# Mutating an antibody Fv against RraB

Target, the ribonuclease E inhibitor RraB from the Acinetobacter calcoaceticus/baumannii complex (residues unprefixed): PEIMQIISNNAVIENLEKHGDSLEIARPVDHWIYFKNKSDQAIFLELIKPLGFEIVQQNEIKDRTDSPYQLQISRIDHVNHHAIDTCTLQLWKFAQQVNAEYDGCLLYTS

Starting Fv (heavy chain H: and light chain L:, each numbered sequentially): VH: EVQLQQPGPVLVKPGPSVKISCKASGFSLTALLIHWVKQSHGKSLEWIGLVETVFGQPYYNQQFKGKATLTVDTSSSTAYMDLNSLTSEDSAVYYCTRGGVDNPTFSVWGTGTTVTVSS VL: QIVLTQSPALMAASPGEKVTITCSVSSSISTSYLHWYQQKSETSPKPWIYGTSNLVSGVPVRFSGSGSGTSYSLTISSMEAEDAATYYCQQDSELPYTFGGGTKLEIK

Folding the sequences together gives this model.
């Protein structure tokens, strides 16, 4: 599970490099987490509060039956392998605490 | 009943350290934040820092970095604050608080521990 | 860091009098991040108002909160003796979390 998240991060970073990104500029990094209920989402938001994320959206996805509550958060981060892996694994581990699904991150091209 | 229990008043000498416990009862320390707050006599409240209970990661107010060490032992449902190198400036009431889901930040307050540093 | 300045530092009010306590914030914050606590002598602070205007369960309806941006207030529509206490505002918009200096409210 942790190894699979690192492999996914590598793919995202490799895609940026393929599009000519130098990876030296800190930029918004978006993350998506899906919850079974609003209570679990609230616990997750409390746990990450000291990490300085902005809440972009909180939605209920009507057709998603397993974990319908979507959270999108964003923070300016450096996008080197170490920084992205550290951030995503931390979020993934907090999501596991509340049986939530950390879906991944999106890095924007420069 | 949800409670954070702290020891009663302590009198300590300048120089050594003191470790203040904060024992949770009526709820689990498994996925939340425990904050610590200093209240000097005649002064406002100062946020010292917090520890999250998943990994035990502390976050400090810069003013207290090096002075306070925050830890948690989930097996005993107890958070700790260690104040080192005590001086008379450390004489205060110290509270632990539980971070609030939804509201407010400090929803459950400990009973408070008065620390008096004297020679 | 965000500095909260309360005014007045000390005041007294007669029973039945309207009381307003203010909290000035050094930079604009969302109303969701401004909270009030009541503290009586020899006791821990108690949550009182959260998110600017929401009363904590059990707080008398004579209390209200309002404000936005950099200016917030706590109001008691009709002072009662039990309302004598020190009131603190607090923000959790960004680290370090900070408190106002307090307003001590006494009964005349």
């Amino acid at each position: 599970p942790e190894i699979m998240q690192i492999i996914s991060n590598n793919a995202v970073i490799e895609n940026l490099e393929k599009h000519g990104d130098s990876l030296e500029i800190a930029r918004p990094v978006d993350h998506w987490i899906y919850f079974k209920n609003k209570s679990d989402q609230a616990i997750f938001l409390e746990l990450i509060k000291p990490l300085g994320f902005e809440i972009v959206q909180q939605n209920e996805i009507k057709d998603r039956t397993d974990s319908p509550y979507q959270l999108q958060i964003s923070r300016i981060d450096h996008v080197n392998h170490h920084a992205i892996d550290t951030c995503t694994l931390q979020l993934w581990k907090f999501a596991q605490q509340v049986n939530a699904e950390y879906d991944g991150c999106l890095l924007y091209t420069s | 009943e949800v409670q954070l229990q702290q020891p009663g008043p302590v009198l300590v000498k300048p120089g050594p350290s003191v470790k203040i416990s904060c024992k949770a009862s009526g709820f689990s320390l498994t996925a939340l934040l425990i904050h610590w707050v200093k209240q000097s006599h005649g002064k406002s409240l100062e946020w010292i820092g917090l520890v999250e209970t998943v990994f035990g990661q502390p976050y400090y107010n810069q003013q207290f970095k090096g002075k306070a060490t925050l830890t948690v032992d989930t097996s005993s449902s107890t958070a700790y604050m260690d104040l080192n190198s005590l001086t008379s400036e450390d004489s205060a009431v110290y509270y632990c608080t539980r971070g609030g889901v939804d509201n407010p930040t400090f929803s459950v307050w400990g009973t408070g521990t008065t620390v008096t540093v004297s020679s | 860091q965000i500095v909260l300045t309360q005014s007045p530092a000390l005041m007294a009010a007669s029973p039945g009098e309207k009381v307003t306590i203010t909290c000035s914030v050094s930079s604009s914050i969302s109303t969701s991040y401004l909270h009030w606590y009541q503290q009586k002598s020899e006791t821990s602070p108690k949550p009182w108002i959260y998110g600017t205007s929401n009363l904590v369960s059990g707080v008398p309806v004579r209390f209200s909160g309002s404000g936005s941006g950099t200016s917030y207030s706590l109001t008691i529509s009709s002072m009662e003796a039990e309302d004598a206490a020190t009131y603190y505002c607090q923000q959790d918009s960004e680290l370090p979390y900070t408190f106002g200096g307090g307003t001590k409210l006494e009964i005349k």

Every structure and every effect on binding described here came from computation, not from an experiment.

## CDR-H3 and the edge of CDR-H1

According to the model, H:V101K likely diminished binding by a wide margin relative to the starting design, which served as the initial reference. H:V101, in CDR-H3, had rested against target A42, a small nonpolar side chain that suits a compact hydrophobic partner. With lysine there, the Fv could not be placed reliably on the target. A long, charged side chain may have been a poor match for that spot, and the mutation was dropped.

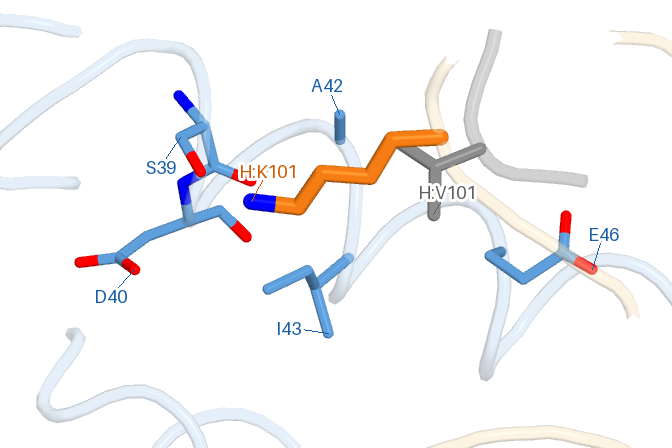
H:V101K overlaid on the reference pose near target A42, I43 and E46, with the old side chain in gray, the new one in orange and target residues in blue. Throughout, dashed lines are the polar contacts of just the one model drawn; a bond that most other predictions lack is treated as absent in the text.

Applied to the reference, H:T30K was predicted to favor binding. Neither threonine nor lysine at this CDR-H1 position kept up a contact with the target, so the contacts did not explain the gain. The added positive charge might have acted at a distance, or the loop might have shifted subtly. This mutant became the reference.

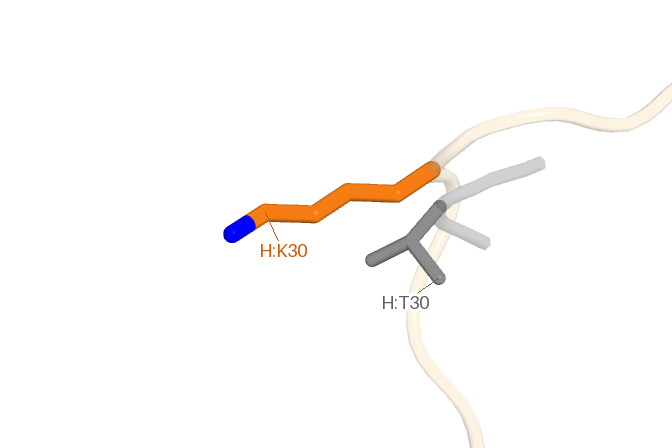
H:T30K, with no target residue near enough to be shown.

## Hydrophobic contacts of CDR-H2 and CDR-L3

With H:V54S and L:L95I together, predicted engagement with the target faded sharply. In the reference, H:V54 of CDR-H2 nestled among target L47, F94 and Q97, while L:L95 of CDR-L3 lay against P50. The mutant had no dependable binding mode. Serine would have put a small polar group into a largely hydrophobic patch, and isoleucine would have changed the shape presented to P50, but this mutant could not separate the two effects. Neither mutation was kept.

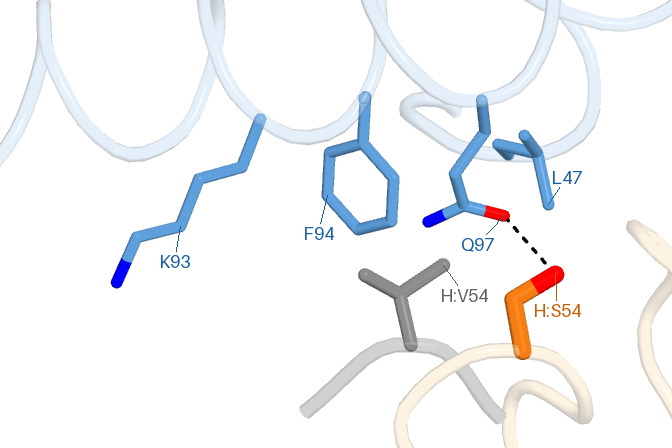
H:V54S beside target L47, K93, F94 and Q97.

The model estimated that H:V54I combined with H:G99L greatly diminished binding. Isoleucine added one carbon to the valine that met L47, F94 and Q97, and leucine added a whole side chain in CDR-H3 where glycine had only grazed target E46. The resulting complex was too uncertain to read contacts from. Crowding at H:54 or a nonpolar group beside the acidic E46 could each have contributed. The reference stayed as it was.

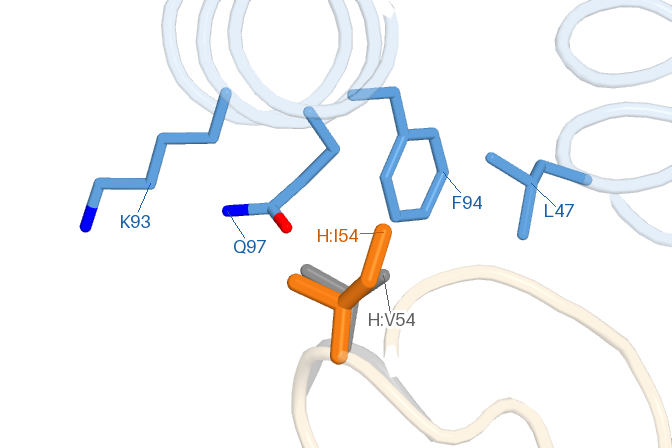
H:V54I among target L47, K93, F94 and Q97.

From what the model indicated, pairing H:L32V with L:L95F likely weakened binding severely. H:L32 of CDR-H1 had made only glancing contact with target L47, whereas L:L95 had sat against P50. No trustworthy placement emerged once the first was shortened and the second became an aromatic ring. The ring may have been too bulky beside P50, or the valine may have disturbed CDR-H1. Both mutations were discarded.

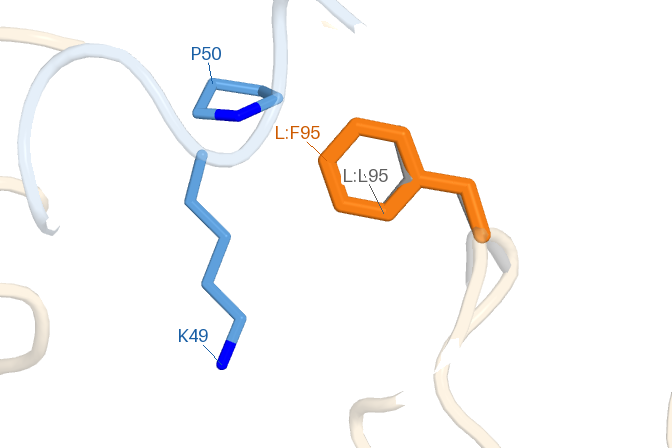
L:L95F superimposed on the reference pose, next to target K49 and P50.

## CDR-L1 beside target K49

Introduced into the reference, L:Y33W was computed to be roughly binding-neutral. The CDR-L1 tyrosine had no lasting contact with the target, while the larger tryptophan reached K49. Aromatic rings often lie well along a lysine side chain, yet this added contact brought no clear benefit. The tyrosine was retained.

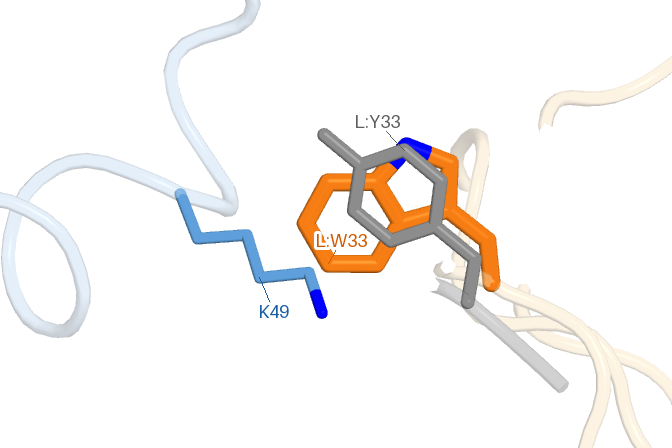
L:Y33W alongside target K49.

## Heavy-chain loops over E46, L47 and P50

For the mutant carrying H:K30T and H:L33N, modelled engagement with the target weakened. In the reference, H:L33 of CDR-H1 leaned on target E46 and P50. Asparagine exchanged that packing for a hydrogen bond to the E46 backbone, which may not have repaid the loss of nonpolar contact. However, H:K30T also undid the earlier favorable mutation, so the decline could not be assigned to asparagine alone. The reference kept H:K30 and H:L33.

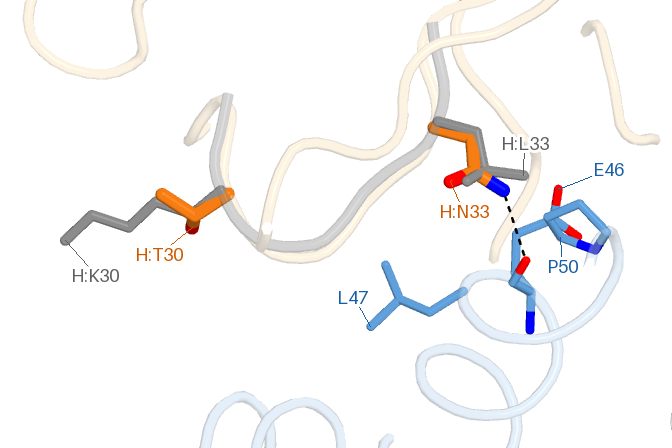
H:L33N and H:K30T, shown with target E46, L47 and P50.

By the model's estimate, H:L32F diminished binding drastically. The leucine had merely brushed target L47, yet with phenylalanine the Fv had no well-defined position on the target. So marginal a contact did not account for the size of the loss. H:L32 may instead have helped to shape CDR-H1 and position its neighbors. The mutation was not carried forward.

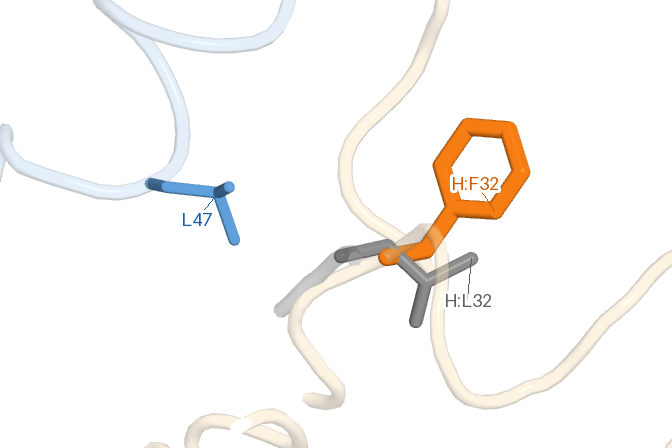
H:L32F laid over the reference pose near target L47.

The model suggested that H:L33F likely reduced binding steeply. Leucine had fitted against E46 and P50, but the phenylalanine mutant yielded no credible complex. A plausible reading was that the space between CDR-H1 and the target helix was too tight for a rigid aromatic ring. The reference was unchanged.

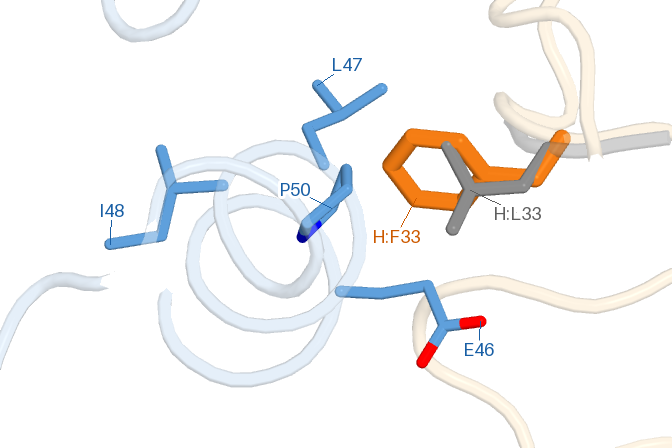
H:L33F overlaid on the reference pose, with target E46, L47, I48 and P50.

Made in the reference, H:L50M disfavored binding in the prediction. Methionine at this CDR-H2 position still touched target P50, as leucine had. Elsewhere, L:Y97 came to lie against target K49, while L:D92 lost its packing on that residue. The more flexible, unbranched methionine may have supported P50 less well and let the neighboring light-chain contacts shift. Leucine stayed.

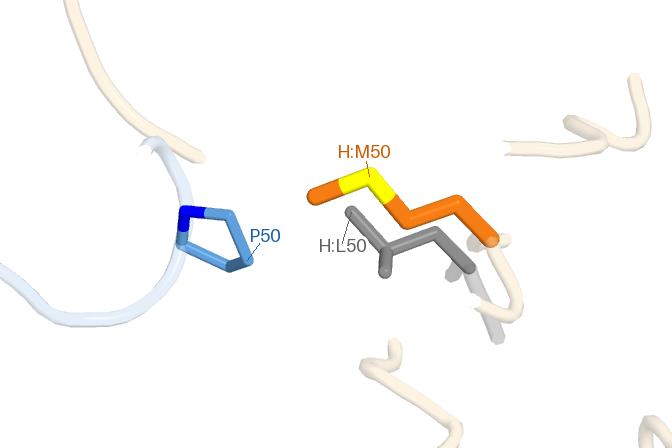
H:L50M next to target P50.

The H:L32Y mutant's predicted hold on the target loosened. Tyrosine, like leucine, only skimmed L47, but the packing around it changed: H:L33 gained contact with L47 and H:V54 lost it. The penalty was milder than with phenylalanine, for reasons the contacts did not reveal. Both results were consistent with an aromatic ring at H:32 disturbing the interface indirectly, and the mutation was set aside.

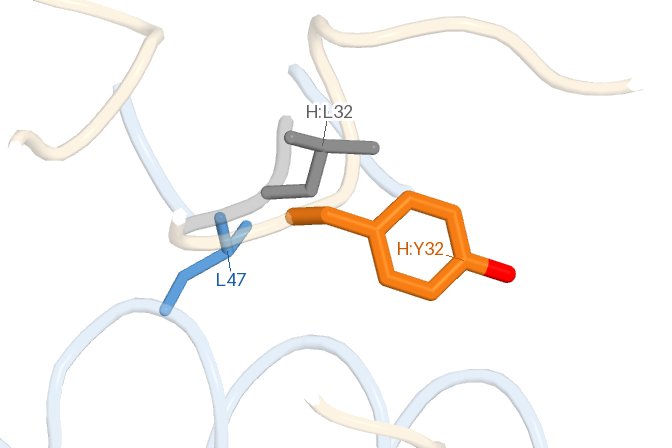
H:L32Y in the vicinity of target L47.

The model estimated that H:V54S, this time on its own, cut binding heavily. Valine's contacts with L47, F94 and Q97 gave way to a complex that could not be modelled with confidence. Serine was therefore sufficient for a large predicted loss, probably because it could not cover the hydrophobic surface of L47 and F94. The effect of its earlier partner, L:L95I, remained unknown. The reference still differed from the start only by H:T30K.

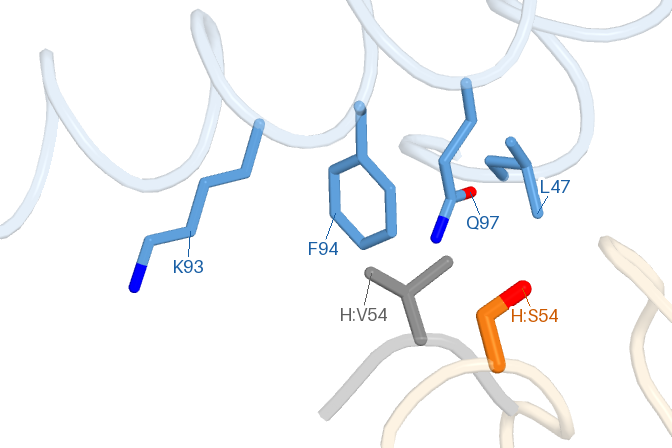
The single mutation H:V54S, with target L47, K93, F94 and Q97.

## Around the charged residues E46 and K49

Going by the model, H:L33V together with L:S93G likely enhanced binding greatly. Where leucine had met E46 and P50, the shorter valine met E46 and L47, and nearby H:H35 gained a hydrogen bond to E46. In CDR-L3, L:S93 had made no consistent target contact, whereas glycine formed a backbone hydrogen bond to K49. L:L95 and L:Y97 also closed against K49, while L:D92 gave up both its packing and its salt bridge there.

The smaller side chain at H:33 may have let the target helix settle differently, and glycine's flexibility may have helped CDR-L3 wrap around the lysine. Neither mutation was tested alone, so the credit belonged to the pair. This mutant became the reference.

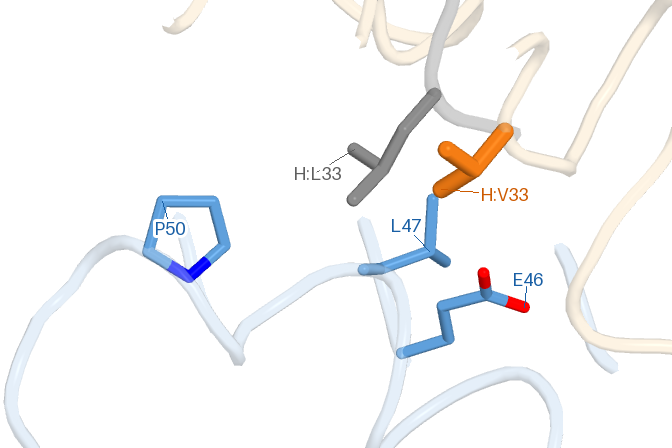
H:L33V facing target E46, L47 and P50.

Applied to the new reference, H:V33N was predicted to disfavor binding strongly. Asparagine again formed a hydrogen bond to the E46 backbone, here in place of valine's packing against E46 and L47. The hydrogen bonds from H:H35 to E46 and from L:G93 to K49 disappeared, as did the contact between L:L95 and K49. L:D92 recovered its packing and salt bridge with K49, which did not compensate. Since L:G93 was still present, the arrangement around K49 appeared to depend on the residue at H:33. Valine was kept.

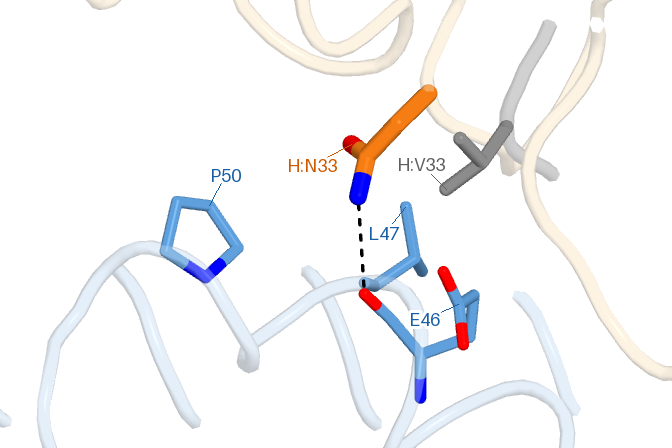
H:V33N beside target E46, L47 and P50.

The H:G99K mutant's computed engagement with the target intensified. Glycine at this CDR-H3 position had hardly reached E46, whereas lysine lay against it. A positive charge near the glutamate may also have helped, although no salt bridge was seen. The position could evidently hold a long side chain in this background, but that did not settle the role of H:G99L, which had been tried alongside H:V54I in an earlier reference. H:G99K was carried forward.

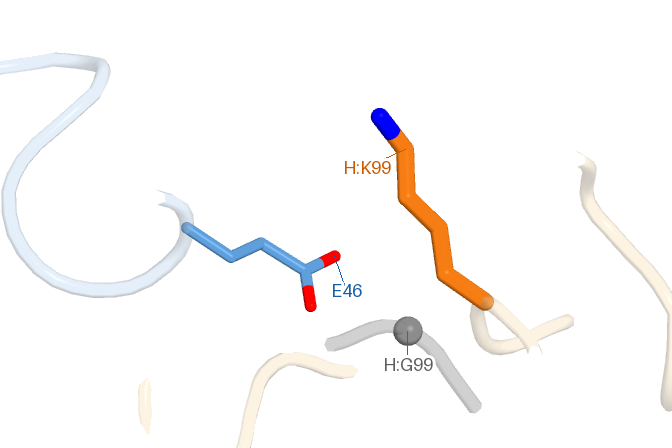
H:G99K next to target E46.

## The interface as a whole

The best design combined H:T30K, H:L33V, H:G99K and L:S93G. It was predicted to bind far better than the starting Fv, and its interface was modelled with confidence.

Final Fv: VH: EVQLQQPGPVLVKPGPSVKISCKASGFSLKALVIHWVKQSHGKSLEWIGLVETVFGQPYYNQQFKGKATLTVDTSSSTAYMDLNSLTSEDSAVYYCTRKGVDNPTFSVWGTGTTVTVSS VL: QIVLTQSPALMAASPGEKVTITCSVSSSISTSYLHWYQQKSETSPKPWIYGTSNLVSGVPVRFSGSGSGTSYSLTISSMEAEDAATYYCQQDGELPYTFGGGTKLEIK

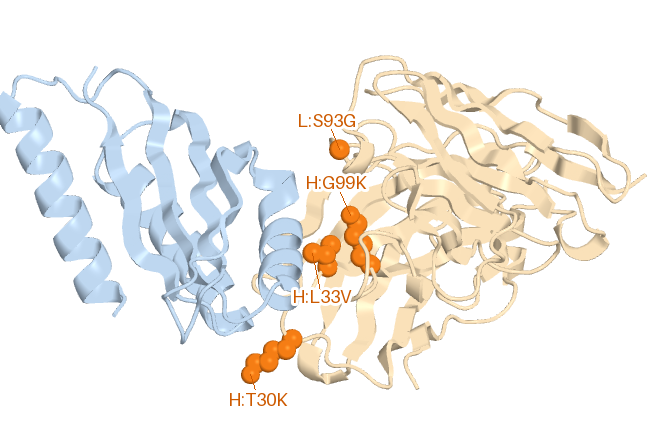
The whole final complex, with the target in pale blue, the Fv in pale orange and the side chains that differ from the start as orange spheres.

The predictions favored a binder that covered the helical surface around target L47, P50 and F94 with closely fitted, mostly hydrophobic side chains. The clearest preferences were for compact valines at H:33, against E46 and L47, and at H:54, against L47, F94 and Q97. Leucine was preferred to methionine at H:50, where it met P50 along with H:Y59 and L:L95. H:E52 and H:F55 also covered F94, and H:A31 touched Q97, though these positions and H:Y59 were never varied.

At the charged residues, the favored design offered E46 a hydrogen bond from H:H35 and a lysine at H:99. It held K49 with backbone hydrogen bonds from L:D92 and L:G93 and with packing from L:L95 and L:Y97, without the original salt bridge. Lysine was also favored at H:30, despite making no steady contact.

The predictions argued against serine at H:54, asparagine or phenylalanine at H:33, aromatic rings at H:32 and lysine at H:101. Replacements for L:L95 fared poorly too, but were tried only in pairs. Overall, the model favored keeping the central contacts snug and nonpolar, and adding polar interactions where they did not cost that fit.